Mutating a nanobody against a Pediococcus bacteriocin immunity protein

Target, the bacteriocin immunity protein: MKKADLINAIDETYKDEEVKKNPDIREFLLKFAQQLSEGRDVGLISVKLSNAITDYSLKNDFIIPKALSDLYAIAAKNAEKYRGIMSTNIWL

Starting binder, a 122-residue nanobody: EVQLVESGGRLVRTGGSLRLSCAASGFISSLAVMGWFRQAPGKEREVVAAIVLFNGKTWHADSVKGRFTISRDNAKNTVYLQMNSLKPEDTAVYYCAANKKLGRPGDDVDYWGQGTQVTVSS

Predicted starting complex, target first:
Amino acid sequence: MKKADLINAIDETYKDEEVKKNPDIREFLLKFAQQLSEGRDVGLISVKLSNAITDYSLKNDFIIPKALSDLYAIAAKNAEKYRGIMSTNIWL
Amino acid sequence: EVQLVESGGRLVRTGGSLRLSCAASGFISSLAVMGWFRQAPGKEREVVAAIVLFNGKTWHADSVKGRFTISRDNAKNTVYLQMNSLKPEDTAVYYCAANKKLGRPGDDVDYWGQGTQVTVSS
């Protein structure tokens, strides 16, 4: 996944009305978008973003905005590629 | 398509232990979360525990924290629920569940197993 594609996905998530009302979600989305714009590795940021969404989800009993759930699917898939793991743990 | 097959439910005495297993098969690469729900007679189905497949982080309902532990074996595509210090209140049909999405309202579950009965006697 290209850096611009992940930045765009984060930006679309940030525009969601439920996400806008949530300061905790807004904070980590802005942080990771800024880090991508500053040239941080897209794979590394995908891992960090996936972990941040997971932490938020667990803290909120898995009740999260749909936009955030959709962003997770994108970020987690890219994070798996970055880790270079032979995907024995993806339940294949 | 994903199929979930639970096993391990049986009659146990109060204070006993039991491990439930849920084997997943089919297009399991699409799954984000697996978990356990339970339904006692006359009650609504409730979530008991969940595990995020990307990183193995877990969640447990307050009613079972410290007594139940969800875990997984990725080599076998199997999720477990270790149940310790069992109480009569834990008597229920236990269902394995899997979701393609990270969110978890009960009506968003994509796949259910058929259930396994756990009965805790005094």

The site is a largely helical surface with adjoining loops. The binder's CDR2 lies along target Ser50 to Leu58 and also reaches Ala79, Glu80 and Arg83. All three CDRs meet target Phe62, while target Trp91 rests against CDR1, CDR2 and the framework. Residues are numbered sequentially along each chain, without an antibody numbering scheme.

Every structure and binding effect here is a computed prediction, and none is measured. Each variant is built on the baseline, meaning the best design so far.

1. F54L and N55S alter CDR2, where Phe54 lies against target Ser50, Ala79, Glu80 and Arg83, and Asn55 hydrogen-bonds to target Asn51. The change decreases the binder's predicted affinity. No reliable binding arrangement emerges. Both side chains shrink, which may leave this patch poorly covered.

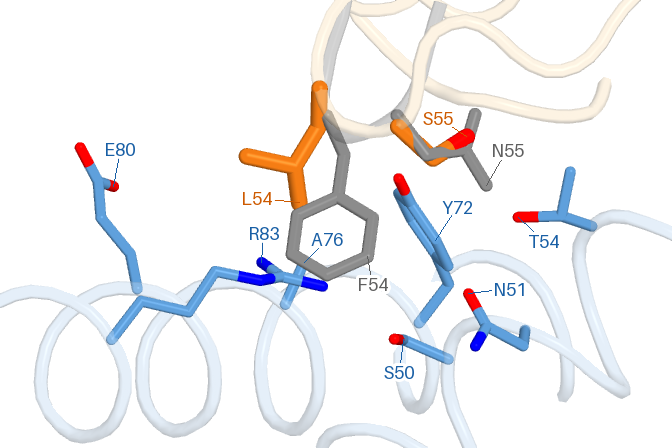
F54L and N55S near target Ser50, Asn51, Glu80 and Arg83, with old side chains gray, new ones orange and target residues blue. The close-ups each come from a single predicted structure, whose polar contacts are dashed; some don't hold up in repeat predictions, and the text doesn't count them.

2. F54L again replaces the ring beside target Arg83, now with K101Y in CDR3, where Lys101 sits near the like charge of target Lys66. My read of the prediction is a probable loss in affinity. The binder's placement becomes uncertain, so any relief of charge repulsion appears insufficient to offset the pair's cost.

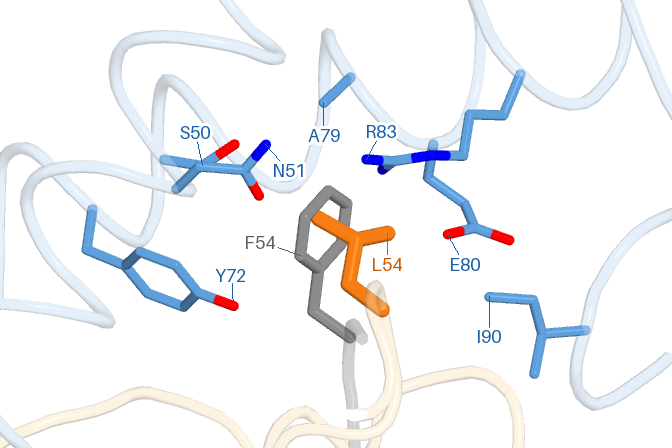
F54L near target Ser50, Ala79, Glu80 and Arg83.

3. S29T in CDR1 joins L102R and G103A in CDR3. Binder Ser29 and Gly103 make little contact, but Leu102 nestles among target Ile53, Ser57, Phe62 and Tyr72. This sequence is predicted to bind more loosely, with no well-defined complex. Putting a charge into a largely nonpolar patch is a plausible cause, though it is not tested alone.

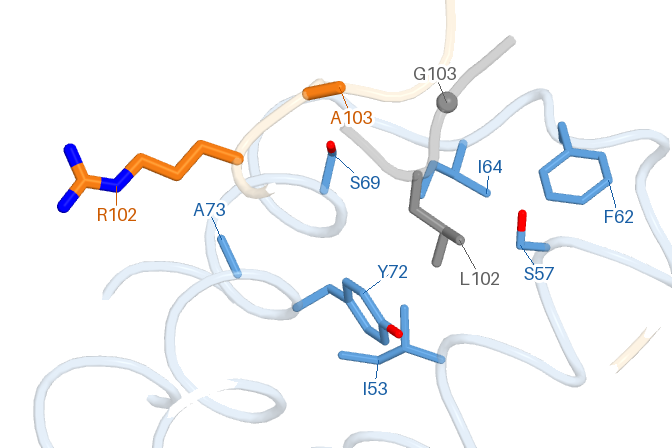
L102R and G103A, overlaid on the earlier pose, near target Ile53, Ser57, Phe62 and Tyr72.

4. A50V and V52W in CDR2 accompany K101Y, near target Lys66. Binder Ala50 and Val52 both touch target Phe62, and Val52 also meets target Thr54. Once these mutations are introduced, the modelled interaction weakens. The binder finds no settled position, perhaps because the larger side chains crowd target Phe62.

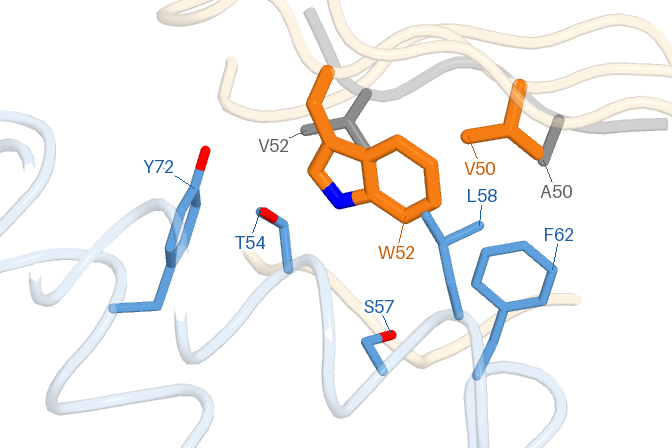
V52W and A50V near target Thr54, Leu58 and Phe62.

5. M34L changes a CDR1 contact with target Trp91, and F54E replaces the ring against target Glu80 and Arg83. The pair is expected to make the binder neither appreciably tighter nor looser. Binder Leu34 loses steady contact, while Glu54 hydrogen-bonds to target Ser50, touches Ala76 and forms a salt bridge with Arg83. Polar contacts may compensate for lost packing. The starting design remains the baseline.

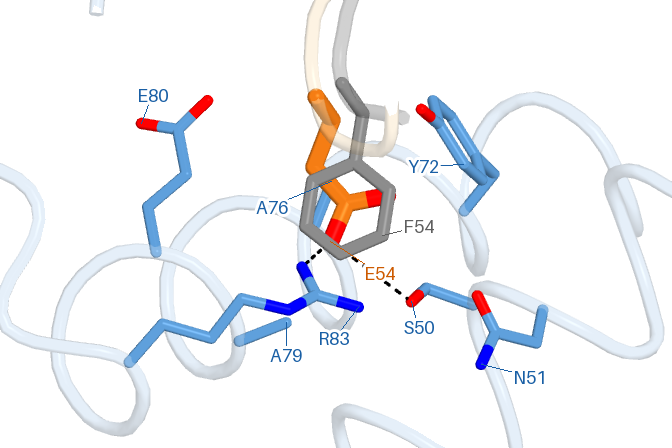
F54E near target Ser50, Ala76 and Arg83.

6. N55W replaces the CDR2 asparagine bonded to target Asn51, and P105I replaces a CDR3 proline with no lasting contact. With these applied, predicted binding strengthens. Binder Trp55 spreads over target Val47, Ser50, Asn51 and Thr54 and hydrogen-bonds to Thr54, while binder Ile105 reaches target Phe62. Both probably bury more surface, and an indole suits this partly polar helix by offering a broad face and a hydrogen-bond donor. Both mutations enter the baseline.

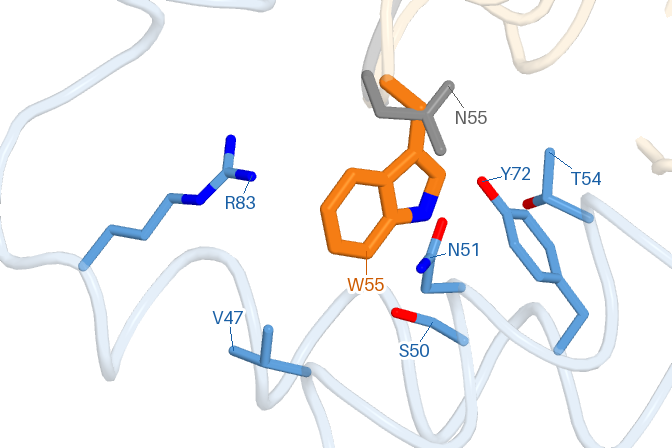
N55W near target Val47, Ser50, Asn51 and Thr54.

7. W55Y changes that tryptophan, and K57N replaces a CDR2 lysine that hydrogen-bonds to target Asn51, lies along Thr54 and Leu58, and pairs with Asp55. The change sharply decreases predicted affinity, leaving no dependable structure of the complex. A smaller ring and a missing positive charge could each loosen the hold on this helix.

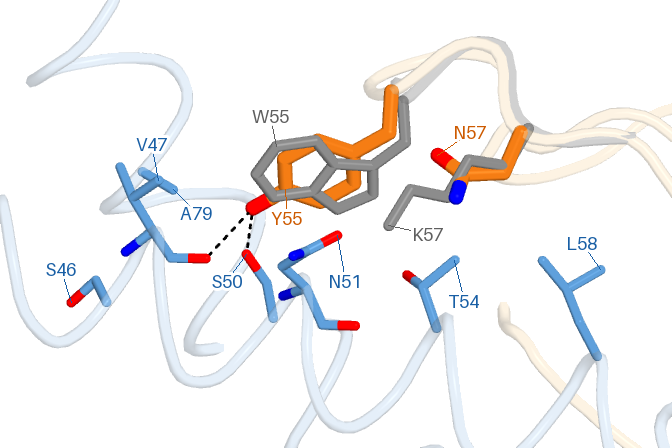
W55Y and K57N near target Val47, Asn51, Thr54 and Leu58.

8. G103F and R104F alter CDR3. Gly103 grazes target Phe62 and Ile64, while binder Arg104 touches target Ile63 and shares a backbone hydrogen bond with Phe62. I read the prediction as probably no real difference. Binder Phe104 now meets target Phe62, but binder Leu102 and Ile105 lose it and Phe103 stays peripheral, suggesting an even trade. Neither mutation is kept.

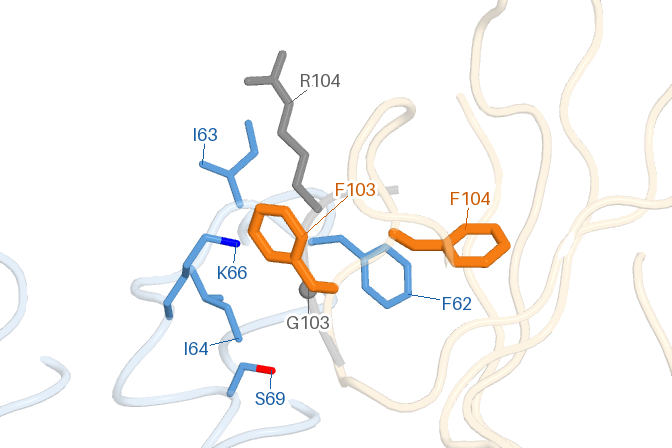
R104F and G103F near target Phe62, Ile63 and Ile64.

9. V52A trims the CDR2 contact with target Thr54 and Phe62, and F54Y adds a hydroxyl to the ring against target Ala79, Glu80 and Arg83. This sequence is predicted to bind far more loosely. Its interface is unresolved. Alanine may leave a cavity, although the tyrosine could also contribute.

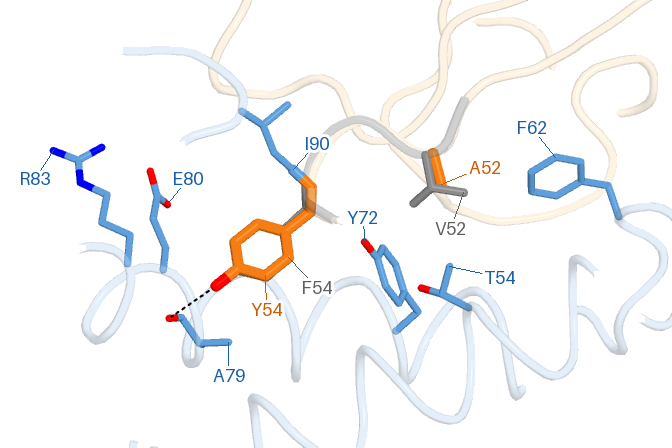
F54Y and V52A near target Thr54, Phe62, Glu80 and Arg83.

10. I28W, K57S and W59V come together. CDR1 Ile28 has no stable contact in this baseline. In CDR2, Lys57 pairs with target Asp55, and Trp59 covers target Leu58, Asp61 and Phe62, hydrogen-bonding to Asp61. Once these mutations are introduced, the computed interaction weakens greatly. No clear binding mode remains, plausibly because serine and valine cannot replace the interactions with the target aspartates.

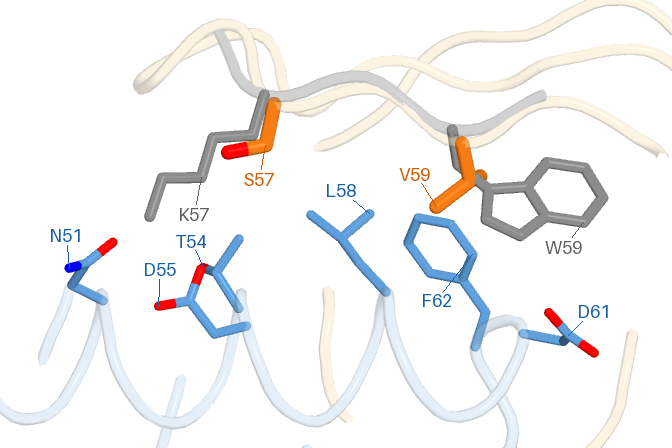
K57S and W59V, overlaid on the earlier pose, near target Asp55, Leu58, Asp61 and Phe62.

11. V52T and I105P change CDR2 and CDR3 residues that both touch target Phe62. They are expected to make a much looser binder than the baseline, and its placement is uncertain. Threonine roughly keeps valine's shape but adds polarity beside the target ring, while restoring proline probably gives up the isoleucine's packing. Either could matter.

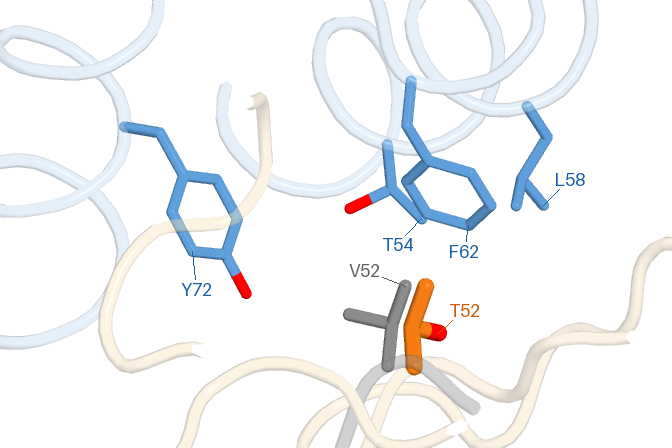
V52T near target Thr54, Leu58 and Phe62.

12. M34D and T58D add acids where binder Met34 currently lacks steady contact and Thr58 only brushes target Leu58, while W59F changes the ring bonded to target Asp61. When these are applied, modelled binding should weaken substantially. No convincing complex forms. Phenylalanine cannot donate the indole's hydrogen bond, and aspartate at the usually inward-facing position 34 may disturb the nanobody itself.

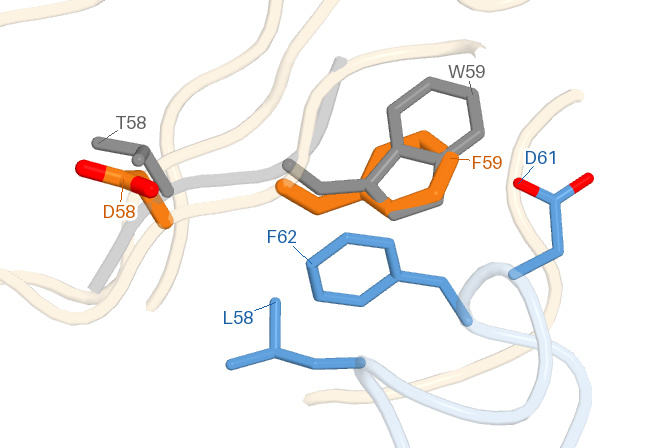
W59F and T58D near target Leu58, Asp61 and Phe62.

13. V33L enlarges a CDR1 contact with target Phe62, and R104N replaces the CDR3 arginine beside target Phe62 and Ile63. The change leaves predicted affinity about the same. Binder Leu33 still touches target Phe62, and binder Asn104 keeps the backbone hydrogen bond to it, which presumably needs no arginine side chain. The baseline stays.

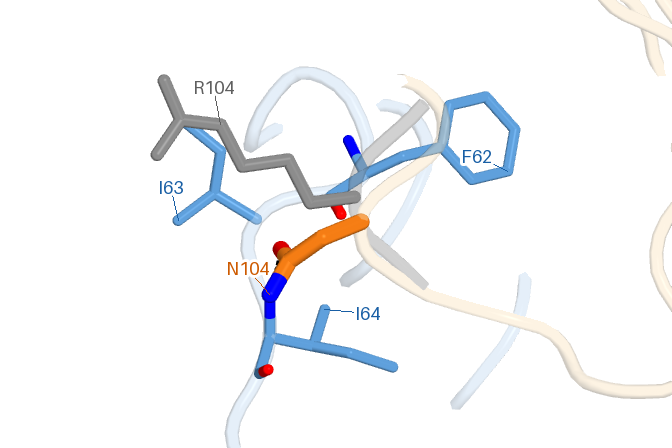
R104N near target Phe62, Ile63 and Ile64.

14. A32K lengthens a CDR1 residue with no consistent contact, and G103I replaces the CDR3 glycine skimming target Phe62 and Ile64. My read of the prediction is a probable gain in affinity. Binder Lys32 lies along target Tyr72 and Ala76 and forms a salt bridge with Glu80. Binder Ile103 meets target Phe62, although binder Val33 and Val52 lose that contact. Engaging previously underused positions may explain the gain, and both mutations carry forward.

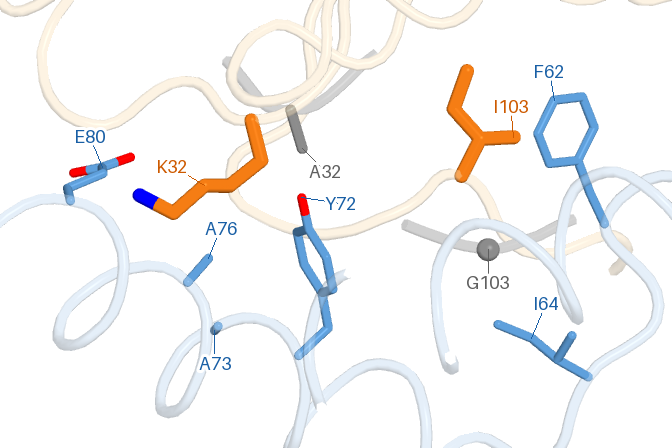
A32K and G103I near target Phe62, Tyr72, Ala76 and Glu80.

15. F54R, beside target Arg83, accompanies L102Y and R104V. Binder Leu102 now sits among target Ile53, Ile64 and Tyr72, while binder Arg104 runs along target Ile64 to Lys66 and pairs with Glu18. This sequence is predicted to bind much more loosely, without a trustworthy pose. Crowding at 102, lost reach at 104 and charge repulsion at 54 are all possible causes.

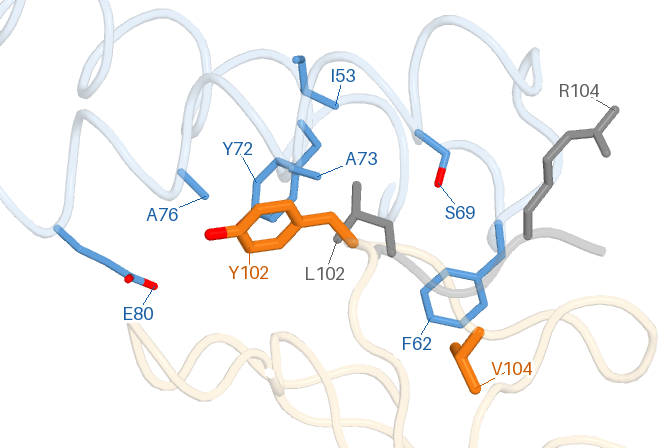
L102Y and R104V, overlaid on the earlier pose, near target Ile53, Phe62, Ser69 and Tyr72.

16. F54P changes the CDR2 residue whose backbone bonds to target Arg83, and L102R replaces the leucine against target Ile53, Ile64 and Tyr72. Once both are introduced, the predicted interaction weakens severely and its geometry becomes unclear. As in variant 3, arginine may suit the nonpolar patch poorly, and proline could also distort CDR2.

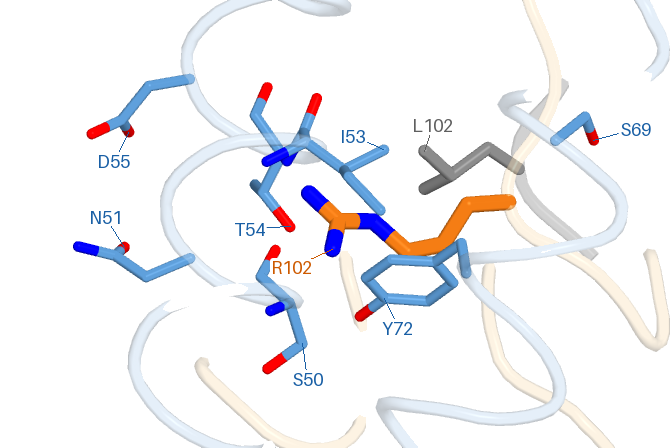
L102R, overlaid on the earlier pose, near target Ile53, Ser69 and Tyr72.

17. K57F, W59R and I103E replace the binder's partners for target Asp55, Asp61 and Phe62, respectively. They are expected to make the binder far looser than the baseline. New contacts cannot be assigned reliably. Losing the salt bridge and placing charges around target Phe62 probably both hurt.

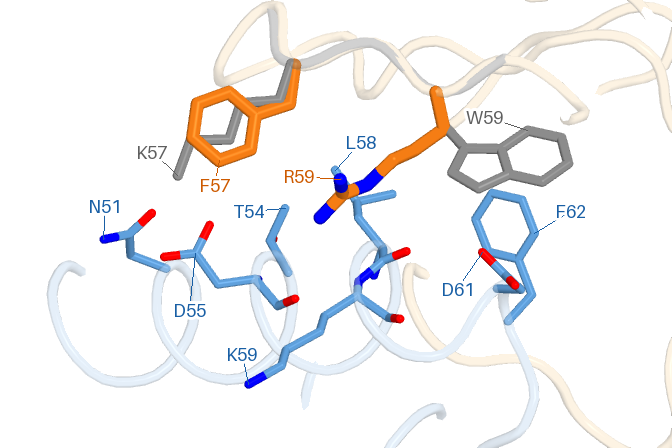
W59R and K57F, overlaid on the earlier pose, near target Asp55, Leu58, Asp61 and Phe62.

18. F54L replaces the ring against target Ala79, Glu80 and Arg83, alongside K100R and V109P in CDR3. Binder Lys100 grazes target Ala73, and binder Val109 has no regular partner. With these applied, computed binding strengthens. Binder Leu54 touches target Ala76 and keeps the backbone bond to Arg83, and binder Leu53 gains contact with target Trp91. Binder Arg100 and Pro109 add no contacts. Since F54L also appears in variants 1 and 2, its effect may depend on context, or the CDR3 mutations may help indirectly; the contacts do not settle this. All three are kept.

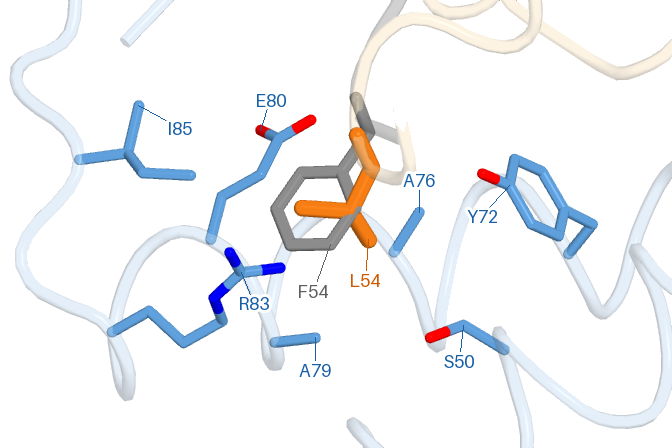
F54L near target Ala76, Ala79, Glu80 and Arg83.

19. K57R changes the lysine bonded to target Asn51 and Asp55. K101Y removes a lysine that, though near target Lys66, now touches Ser69 and pairs with Asp70. The change greatly decreases predicted affinity, and no firm pose results. Tyrosine cannot keep the salt bridge, and arginine may fit poorly despite conserving charge. Neither is kept.

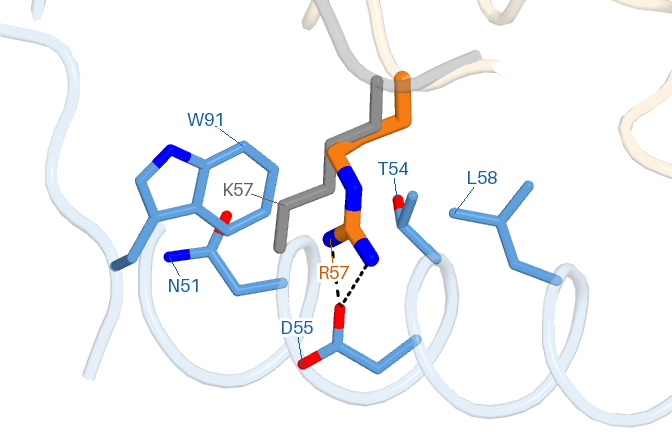
K57R near target Asn51, Thr54, Asp55 and Leu58.

The best design is variant 18, which is predicted to bind far better than the start. It carries A32K, F54L, N55W, K100R, G103I, P105I and V109P.

Final sequence: EVQLVESGGRLVRTGGSLRLSCAASGFISSLKVMGWFRQAPGKEREVVAAIVLLWGKTWHADSVKGRFTISRDNAKNTVYLQMNSLKPEDTAVYYCAANRKLIRIGDDPDYWGQGTQVTVSS

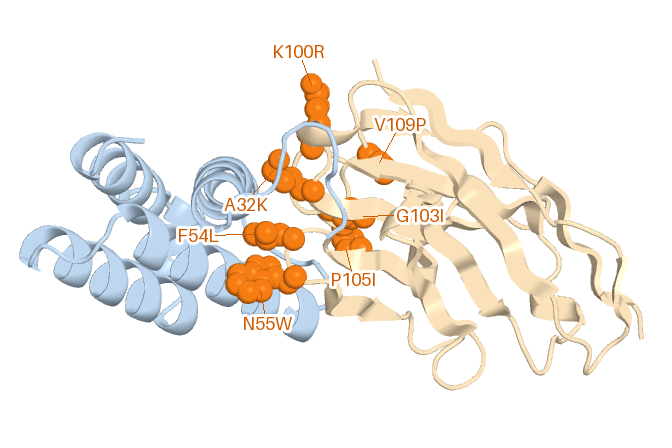
The whole final complex, with the target pale blue, the binder pale orange and side chains that differ from the start as orange spheres.

Because every variant combines mutations, preferences at single positions are inferences. The predictions favor nonpolar side chains around target Phe62, supplied by binder Ala50, Trp59, Ile103 and Ile105, with Leu102 against target Ile64 and Tyr72. On the helix from target Val47 to Leu58, they favor a broad tryptophan at binder position 55 and a compact valine at 52. Target Trp91 rests against binder Met34, Leu53 and nearby framework residues.

Around this packing, the predictions favor partners for the target's acids: binder Lys32 for Glu80, Lys57 for Asp55, Lys101 for Asp70 and the Trp59 indole for Asp61. Binder positions 33, 54 and 104 accept some substitutions, depending on the accompanying mutations. The predictions disfavor combinations that replace binder Lys57 or Trp59, change the size or polarity of Val52, put tyrosine at 101, or put arginine or tyrosine in place of Leu102.